Interviewer: The target is a DUF1963 domain-containing protein from Novosphingobium chloroacetimidivorans: MAIDWQKLPERGSALPFNGDQVLLAVPNRLASGRTDPDFPYELHLARWDDDEGMWATNETDDETDGILWLAAAAPTFWAEIDLPY

The starting antibody Fv, numbered sequentially along each chain, is: VH: EVQLVESGGVVVQPGGSLRLSCAASGFTFSDYRMSWVRQAPGKGLEWVSLISLKGSNTYYADSVKGRFTISRDNSKNSLYLQMSSLRAEDTALYYCASISEEYGGYAPFALDVWGKGTTVTVSS VL: DIQMTQSPSSLSASVGDRVTITCQASQVISNKLNWYQQKPGKAPKLLIYDAFRLHTGVPSRFSGSGSGTDFTFTISSLQPEDIATYYCQQFNHSSGTFGPGTKVDIK

Designer: Every structure and binding effect here comes from computer prediction, not laboratory measurement.

Interviewer: Is light p.Lys32Gly better, worse or the same for binding, compared with the starting design?

Designer: Worse, by prediction. Light Lys32, in CDR-L1, forms salt bridges with target Asp61 and Glu63, and glycine has no side chain to reach them. Heavy CDR-H3 also loses contacts with target Ala71 and Met54, though heavy Phe109 picks up the latter. That acidic loop seems to favor a positive partner. The starting design remains the parent.

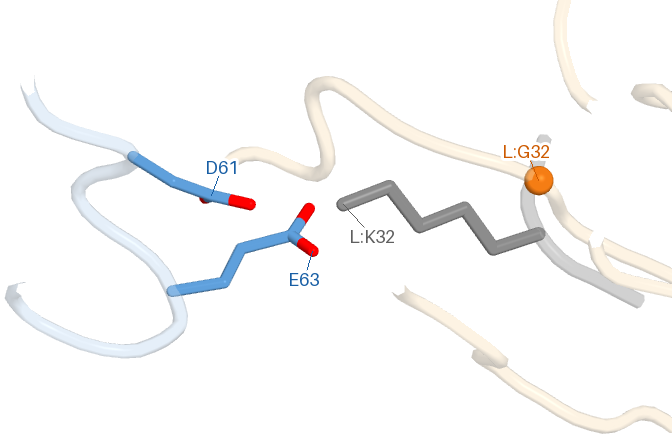
Light p.Lys32Gly near target Asp61 and Glu63, with the old side chain gray, the new one orange and target residues blue. In every panel, a dashed line is a polar contact in that particular model; the text counts only contacts that most of the models share.

Interviewer: Does heavy p.Ser56Lys strengthen or weaken binding?

Designer: It is predicted to strengthen it. This CDR-H2 position keeps its backbone hydrogen bond to target Asp51, and lysine now rests against that residue too, as heavy Lys54 stops doing so. Heavy Ala107 gains a backbone bond to target Trp69. Positive charge plausibly suits this acidic loop, although no new salt bridge appears. This mutant becomes the parent.

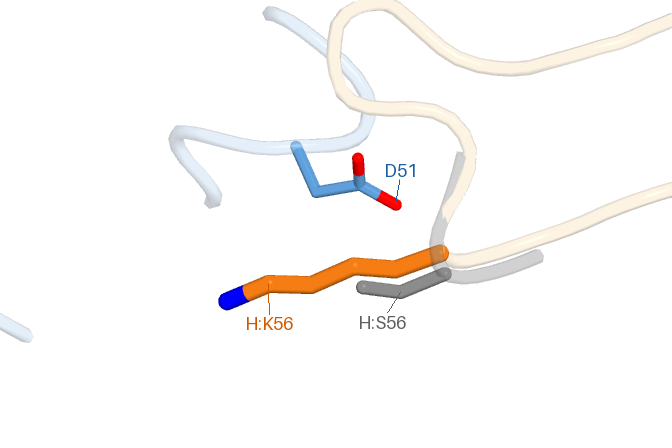
Heavy p.Ser56Lys beside target Asp51.

Interviewer: Is heavy p.Ser52Phe/p.Gly104Leu with light p.Gln27Phe worse than the parent?

Designer: Yes, far worse in prediction, with no reliable placement on the target. In the parent, heavy Ser52 hydrogen-bonds to target Asp51, heavy Gly104 grazes the loop around target Ala71, and light Gln27 bonds to the backbone of target Glu63. Bulky hydrophobic side chains could remove those bonds and crowd the interface, but no single swap can be blamed.

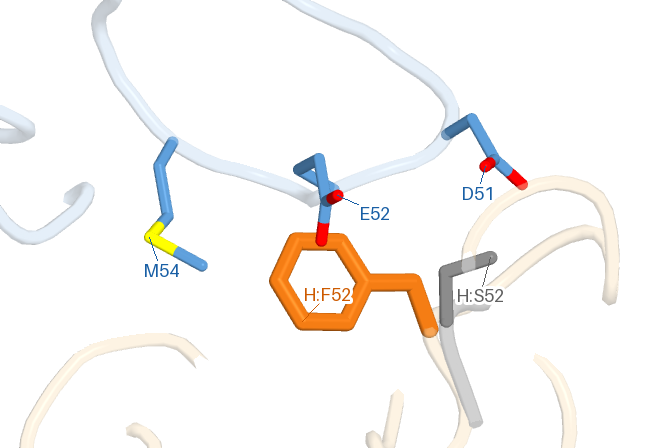
Heavy p.Ser52Phe near target Asp51, Glu52 and Met54, with the mutant laid onto the parent's pose.

Interviewer: After heavy p.Ser52Lys/p.Asn57Arg with light p.His93Tyr, does binding go down?

Designer: Yes, predicted binding falls sharply, and the docking is too uncertain to read. In the parent, heavy Ser52 and Asn57 hydrogen-bond to target Asp51, while heavy Asn57 and light His93 bond to target Glu52. Even beside these acids, added positive charge apparently cannot make up for replacing that compact network.

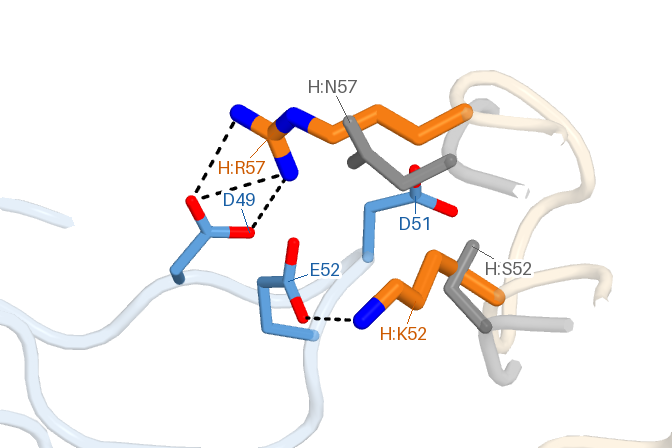
Heavy p.Ser52Lys/p.Asn57Arg near target Asp49, Asp51 and Glu52.

Interviewer: What happens to binding with heavy p.Leu53Asp/p.Asn57Asp/p.Tyr106Phe?

Designer: It likely drops a long way, and no trustworthy complex emerges. Heavy Leu53 and Asn57 normally sit against target Asp51 and Glu52, so aspartates there would be expected to repel them. Heavy Tyr106, which lies on target Leu68, loses only its hydroxyl, but its share cannot be separated.

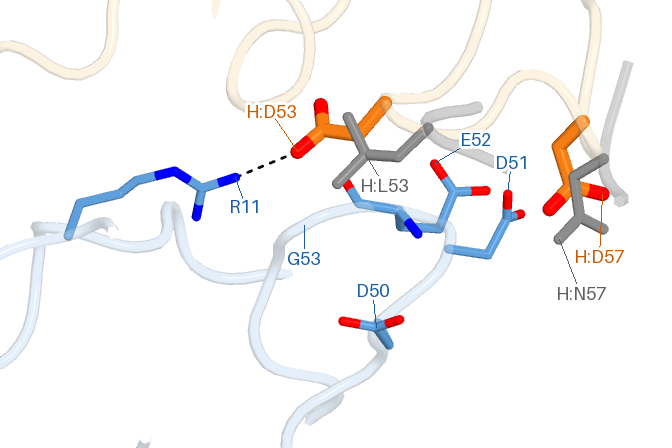
Heavy p.Leu53Asp/p.Asn57Asp near target Asp50, Asp51, Glu52 and Gly53.

Interviewer: Heavy p.Lys54Ala with light p.Phe91Ile/p.His93Ile: good idea or bad?

Designer: Bad, by prediction: binding drops steeply, with no dependable pose. Alanine cannot keep heavy Lys54's salt bridge to target Asp50. Isoleucine cannot keep the hydrogen bond to target Glu52 that light His93 makes while leaning on target Met54 and Trp69. Light Phe91 has no lasting target contact, though it may support its loop. Any of these could contribute.

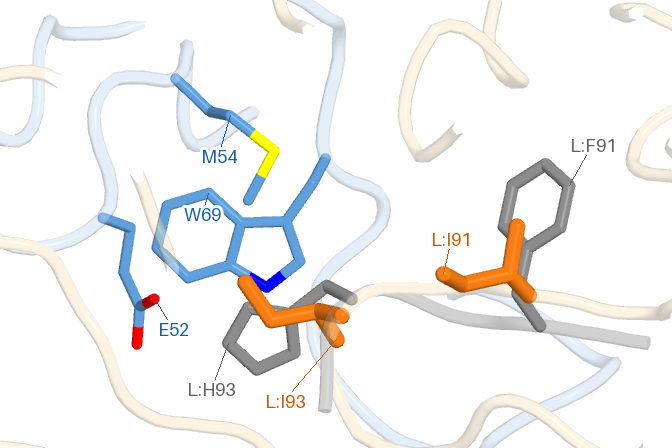
Light p.Phe91Ile/p.His93Ile near target Glu52, Met54 and Trp69.

Interviewer: Is heavy p.Ser100Asn/p.Tyr106Gly/p.Pro108Lys better, worse or the same?

Designer: Worse, as modelled. In CDR-H3, glycine gives up heavy Tyr106's contact with target Leu68, and lysine only skims target Ala71, where heavy Pro108 nestles in the parent. Heavy position 100 stays clear of the target. Trading proline away and adding glycine may also loosen the loop. The parent stays.

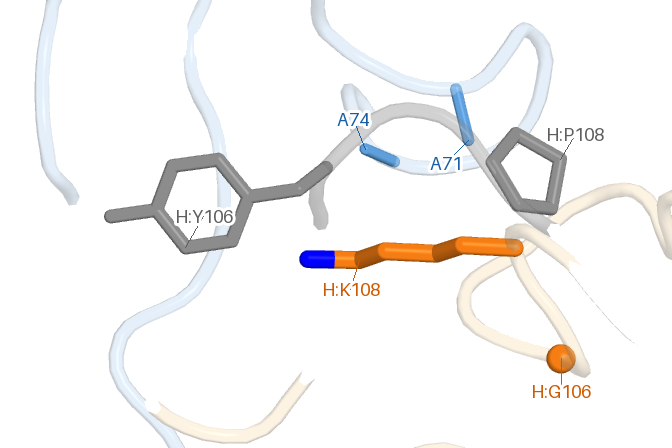
Heavy p.Tyr106Gly/p.Pro108Lys near target Ala71 and Ala74, with the parent laid onto the new pose.

Interviewer: Does heavy p.Tyr32Phe strengthen or weaken binding?

Designer: Neither; predicted binding stays about the same. Neither ring makes a persistent target contact from this CDR-H1 position, so the hydroxyl seems dispensable. The swap is not kept.

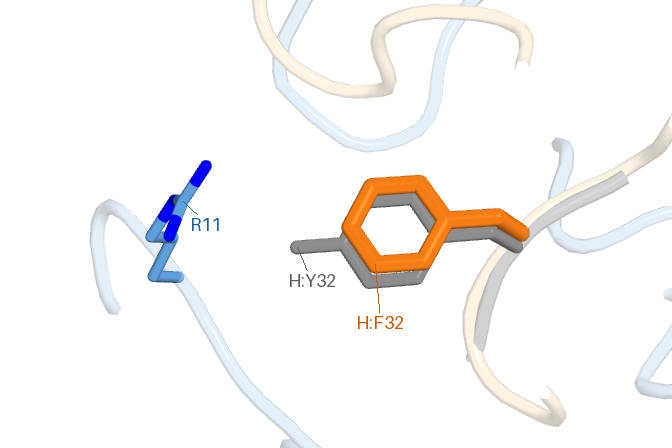
Heavy p.Tyr32Phe near target Arg11.

Interviewer: Is heavy p.Gly105Lys/p.Tyr106Ser with light p.Gly96Ser worse than the parent?

Designer: No, it is predicted to be better. Where glycine merely brushes the target, heavy Lys105 lies along target Val26, forms a salt bridge with Glu42 and makes a backbone bond with Ala71. Lysine suits that site, having a hydrocarbon stem and a charged tip. Heavy Ser106 trades the target Leu68 contact for a hydrogen bond to target Trp69's backbone, and light Arg53 gains one to target Arg29's backbone. Light Ser96 makes no stable contact. The lysine is a plausible driver, but is not isolated. All three swaps enter the parent.

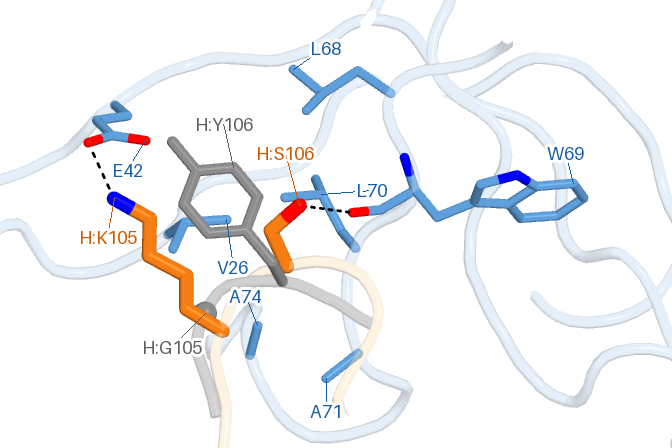
Heavy p.Gly105Lys/p.Tyr106Ser near target Val26, Glu42, Leu68, Trp69 and Ala71.

Interviewer: After heavy p.Arg33Gln/p.Ser52Pro with light p.Arg53Lys, does binding go down?

Designer: Yes, it is predicted to fall. Heavy Arg33's salt bridge with target Glu52 and contact with Met54 give way to a hydrogen bond to Glu52's backbone. Heavy Pro52 still sits against target Asp51 but cannot hydrogen-bond to it, and heavy Asn57 loses a bond there too. Light Lys53 lets go of target Arg29. The extra packing nearby apparently does not repay these polar losses.

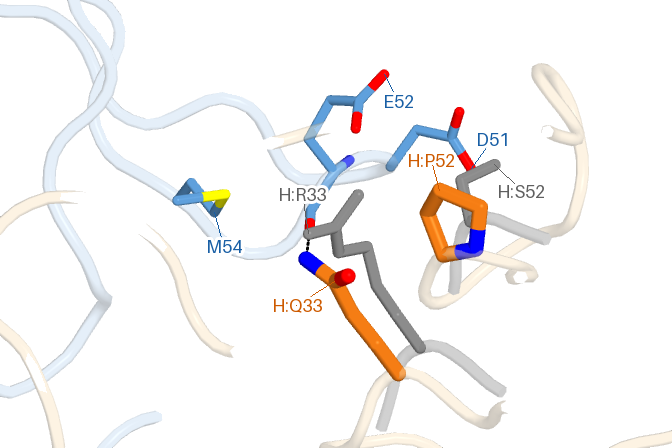
Heavy p.Arg33Gln/p.Ser52Pro near target Asp51, Glu52 and Met54.

Interviewer: What happens to binding with heavy p.Asn57Phe?

Designer: It likely goes down a great deal. Phenylalanine still touches target Asp51 and Glu52, but the asparagine's hydrogen bonds to both are gone, and so are CDR-H3's bonds to target Trp69. This swap comes alone, so the position itself matters, probably because those carboxylates need a well-fitted hydrogen-bond donor.

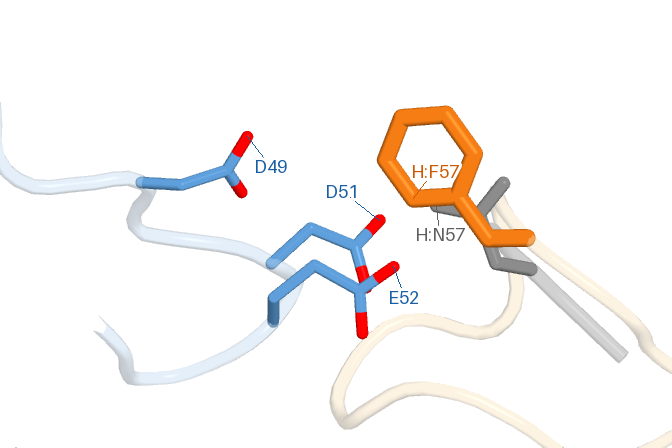
Heavy p.Asn57Phe near target Asp49, Asp51 and Glu52.

Interviewer: Heavy p.Glu102Gln/p.Tyr103Glu: good idea or bad?

Designer: Good; predicted affinity rises. Neither CDR-H3 position holds a contact with the target, before or after. Nearby, heavy Lys105 settles against target Glu42 and heavy Ala107 against target Met54, while the hydrogen bonds to target Trp69 disappear. The loop may shift, but the contacts do not clearly explain the gain. This becomes the parent.

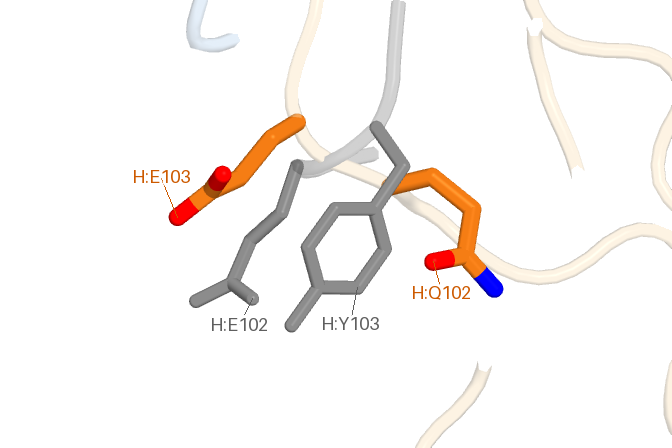
Heavy p.Glu102Gln/p.Tyr103Glu, with no target residue close enough to draw.

Interviewer: Is heavy p.Ala107Tyr better, worse or the same?

Designer: Far worse, the prediction says. Tyrosine keeps alanine's contact with target Met54 and adds Trp69, and heavy Pro108 also reaches Met54. More contact does not account for the loss; perhaps the ring is too large to fit without strain.

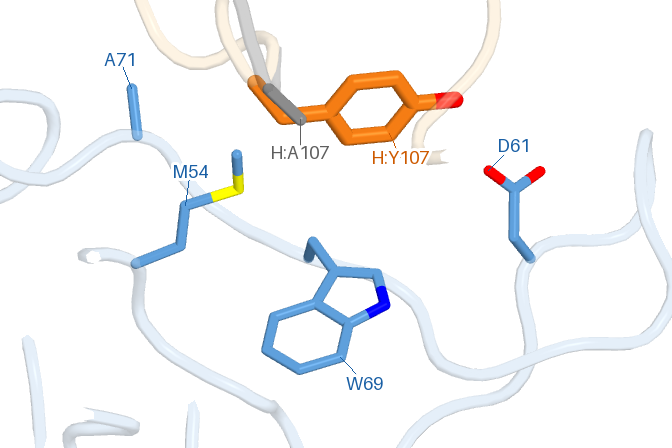
Heavy p.Ala107Tyr near target Met54, Asp61, Trp69 and Ala71.

Interviewer: Does heavy p.Ser52Lys/p.Gly55Asp strengthen or weaken binding?

Designer: It is predicted to weaken it greatly, leaving no credible pose. In the parent, heavy Ser52's side chain and heavy Gly55's backbone both hydrogen-bond to target Asp51. Lysine may be too long for that space, while aspartate would bring like charges together and could strain the turn.

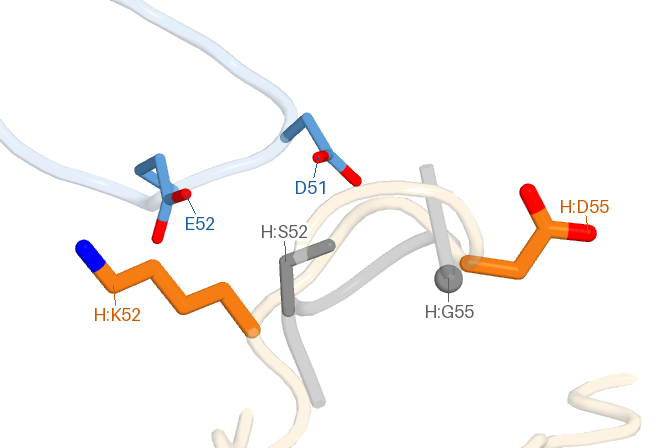
Heavy p.Ser52Lys/p.Gly55Asp near target Asp51 and Glu52, with the mutant laid onto the parent's pose.

Interviewer: Is heavy p.Ser106Asp/p.Pro108Ile worse than the parent?

Designer: Yes, predicted binding is much weaker. Heavy Asp106 only grazes target Ala71, like the serine, and heavy Ile108 loses proline's faint contacts with target Met54 and Ala71. The larger changes lie elsewhere: heavy Glu101 loses its salt bridge with target Arg11, and heavy Lys105 leaves target Val26 and approaches the like-charged Arg29. That suggests a rearranged CDR-H3.

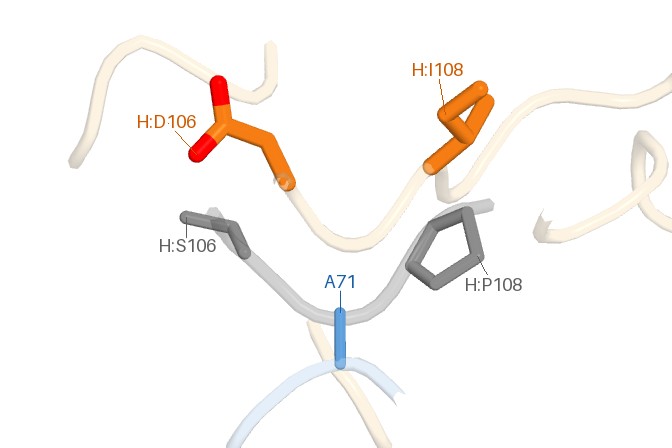
Heavy p.Ser106Asp/p.Pro108Ile near target Ala71, with the parent laid onto the new pose.

Interviewer: Which design comes out best overall?

Designer: The one carrying heavy p.Ser56Lys/p.Glu102Gln/p.Tyr103Glu/p.Gly105Lys/p.Tyr106Ser and light p.Gly96Ser. It is predicted to bind far better than the start, with moderate confidence in the interface. Its sequence is: VH: EVQLVESGGVVVQPGGSLRLSCAASGFTFSDYRMSWVRQAPGKGLEWVSLISLKGKNTYYADSVKGRFTISRDNSKNSLYLQMSSLRAEDTALYYCASISEQEGKSAPFALDVWGKGTTVTVSS VL: DIQMTQSPSSLSASVGDRVTITCQASQVISNKLNWYQQKPGKAPKLLIYDAFRLHTGVPSRFSGSGSGTDFTFTISSLQPEDIATYYCQQFNHSSSTFGPGTKVDIK

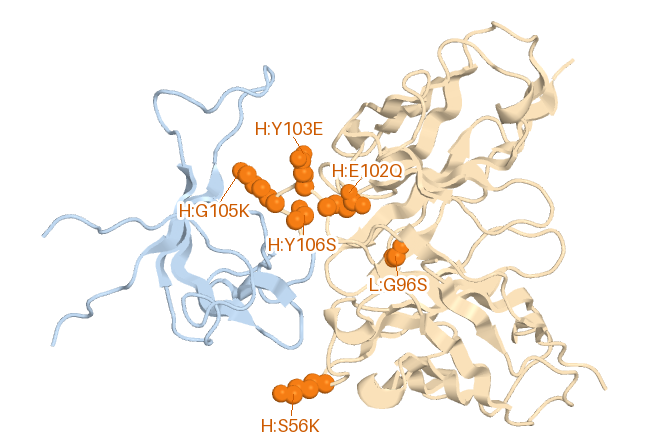
The whole final complex, target pale blue and binder pale orange, with side chains that differ from the start as orange spheres.

Interviewer: What does this target want from a binder?

Designer: The predictions favor a CDR-H2 that cradles target Asp51 with backbone hydrogen bonds, compact polar side chains at heavy Ser52 and Asn57, a flexible heavy Gly55, and heavy Leu53 resting alongside. Heavy Arg33, heavy Tyr59 and light His93 hold target Glu52.

They also favor lysines facing acids: heavy 54 at target Asp50, heavy 56 at Asp51, heavy 105 at Glu42 and light 32 at Glu63. Heavy Glu101 supplies the reverse pairing with target Arg11. Against target Met54, they prefer small heavy Ala107, with heavy Pro108 possibly holding the loop's shape.

They disfavor aromatic rings at heavy 57 or 107, and losing light Lys32. Less certainly, since these swaps come in groups, they advise against acids in CDR-H2, large side chains at heavy 52, and replacing heavy Pro108 or light His93.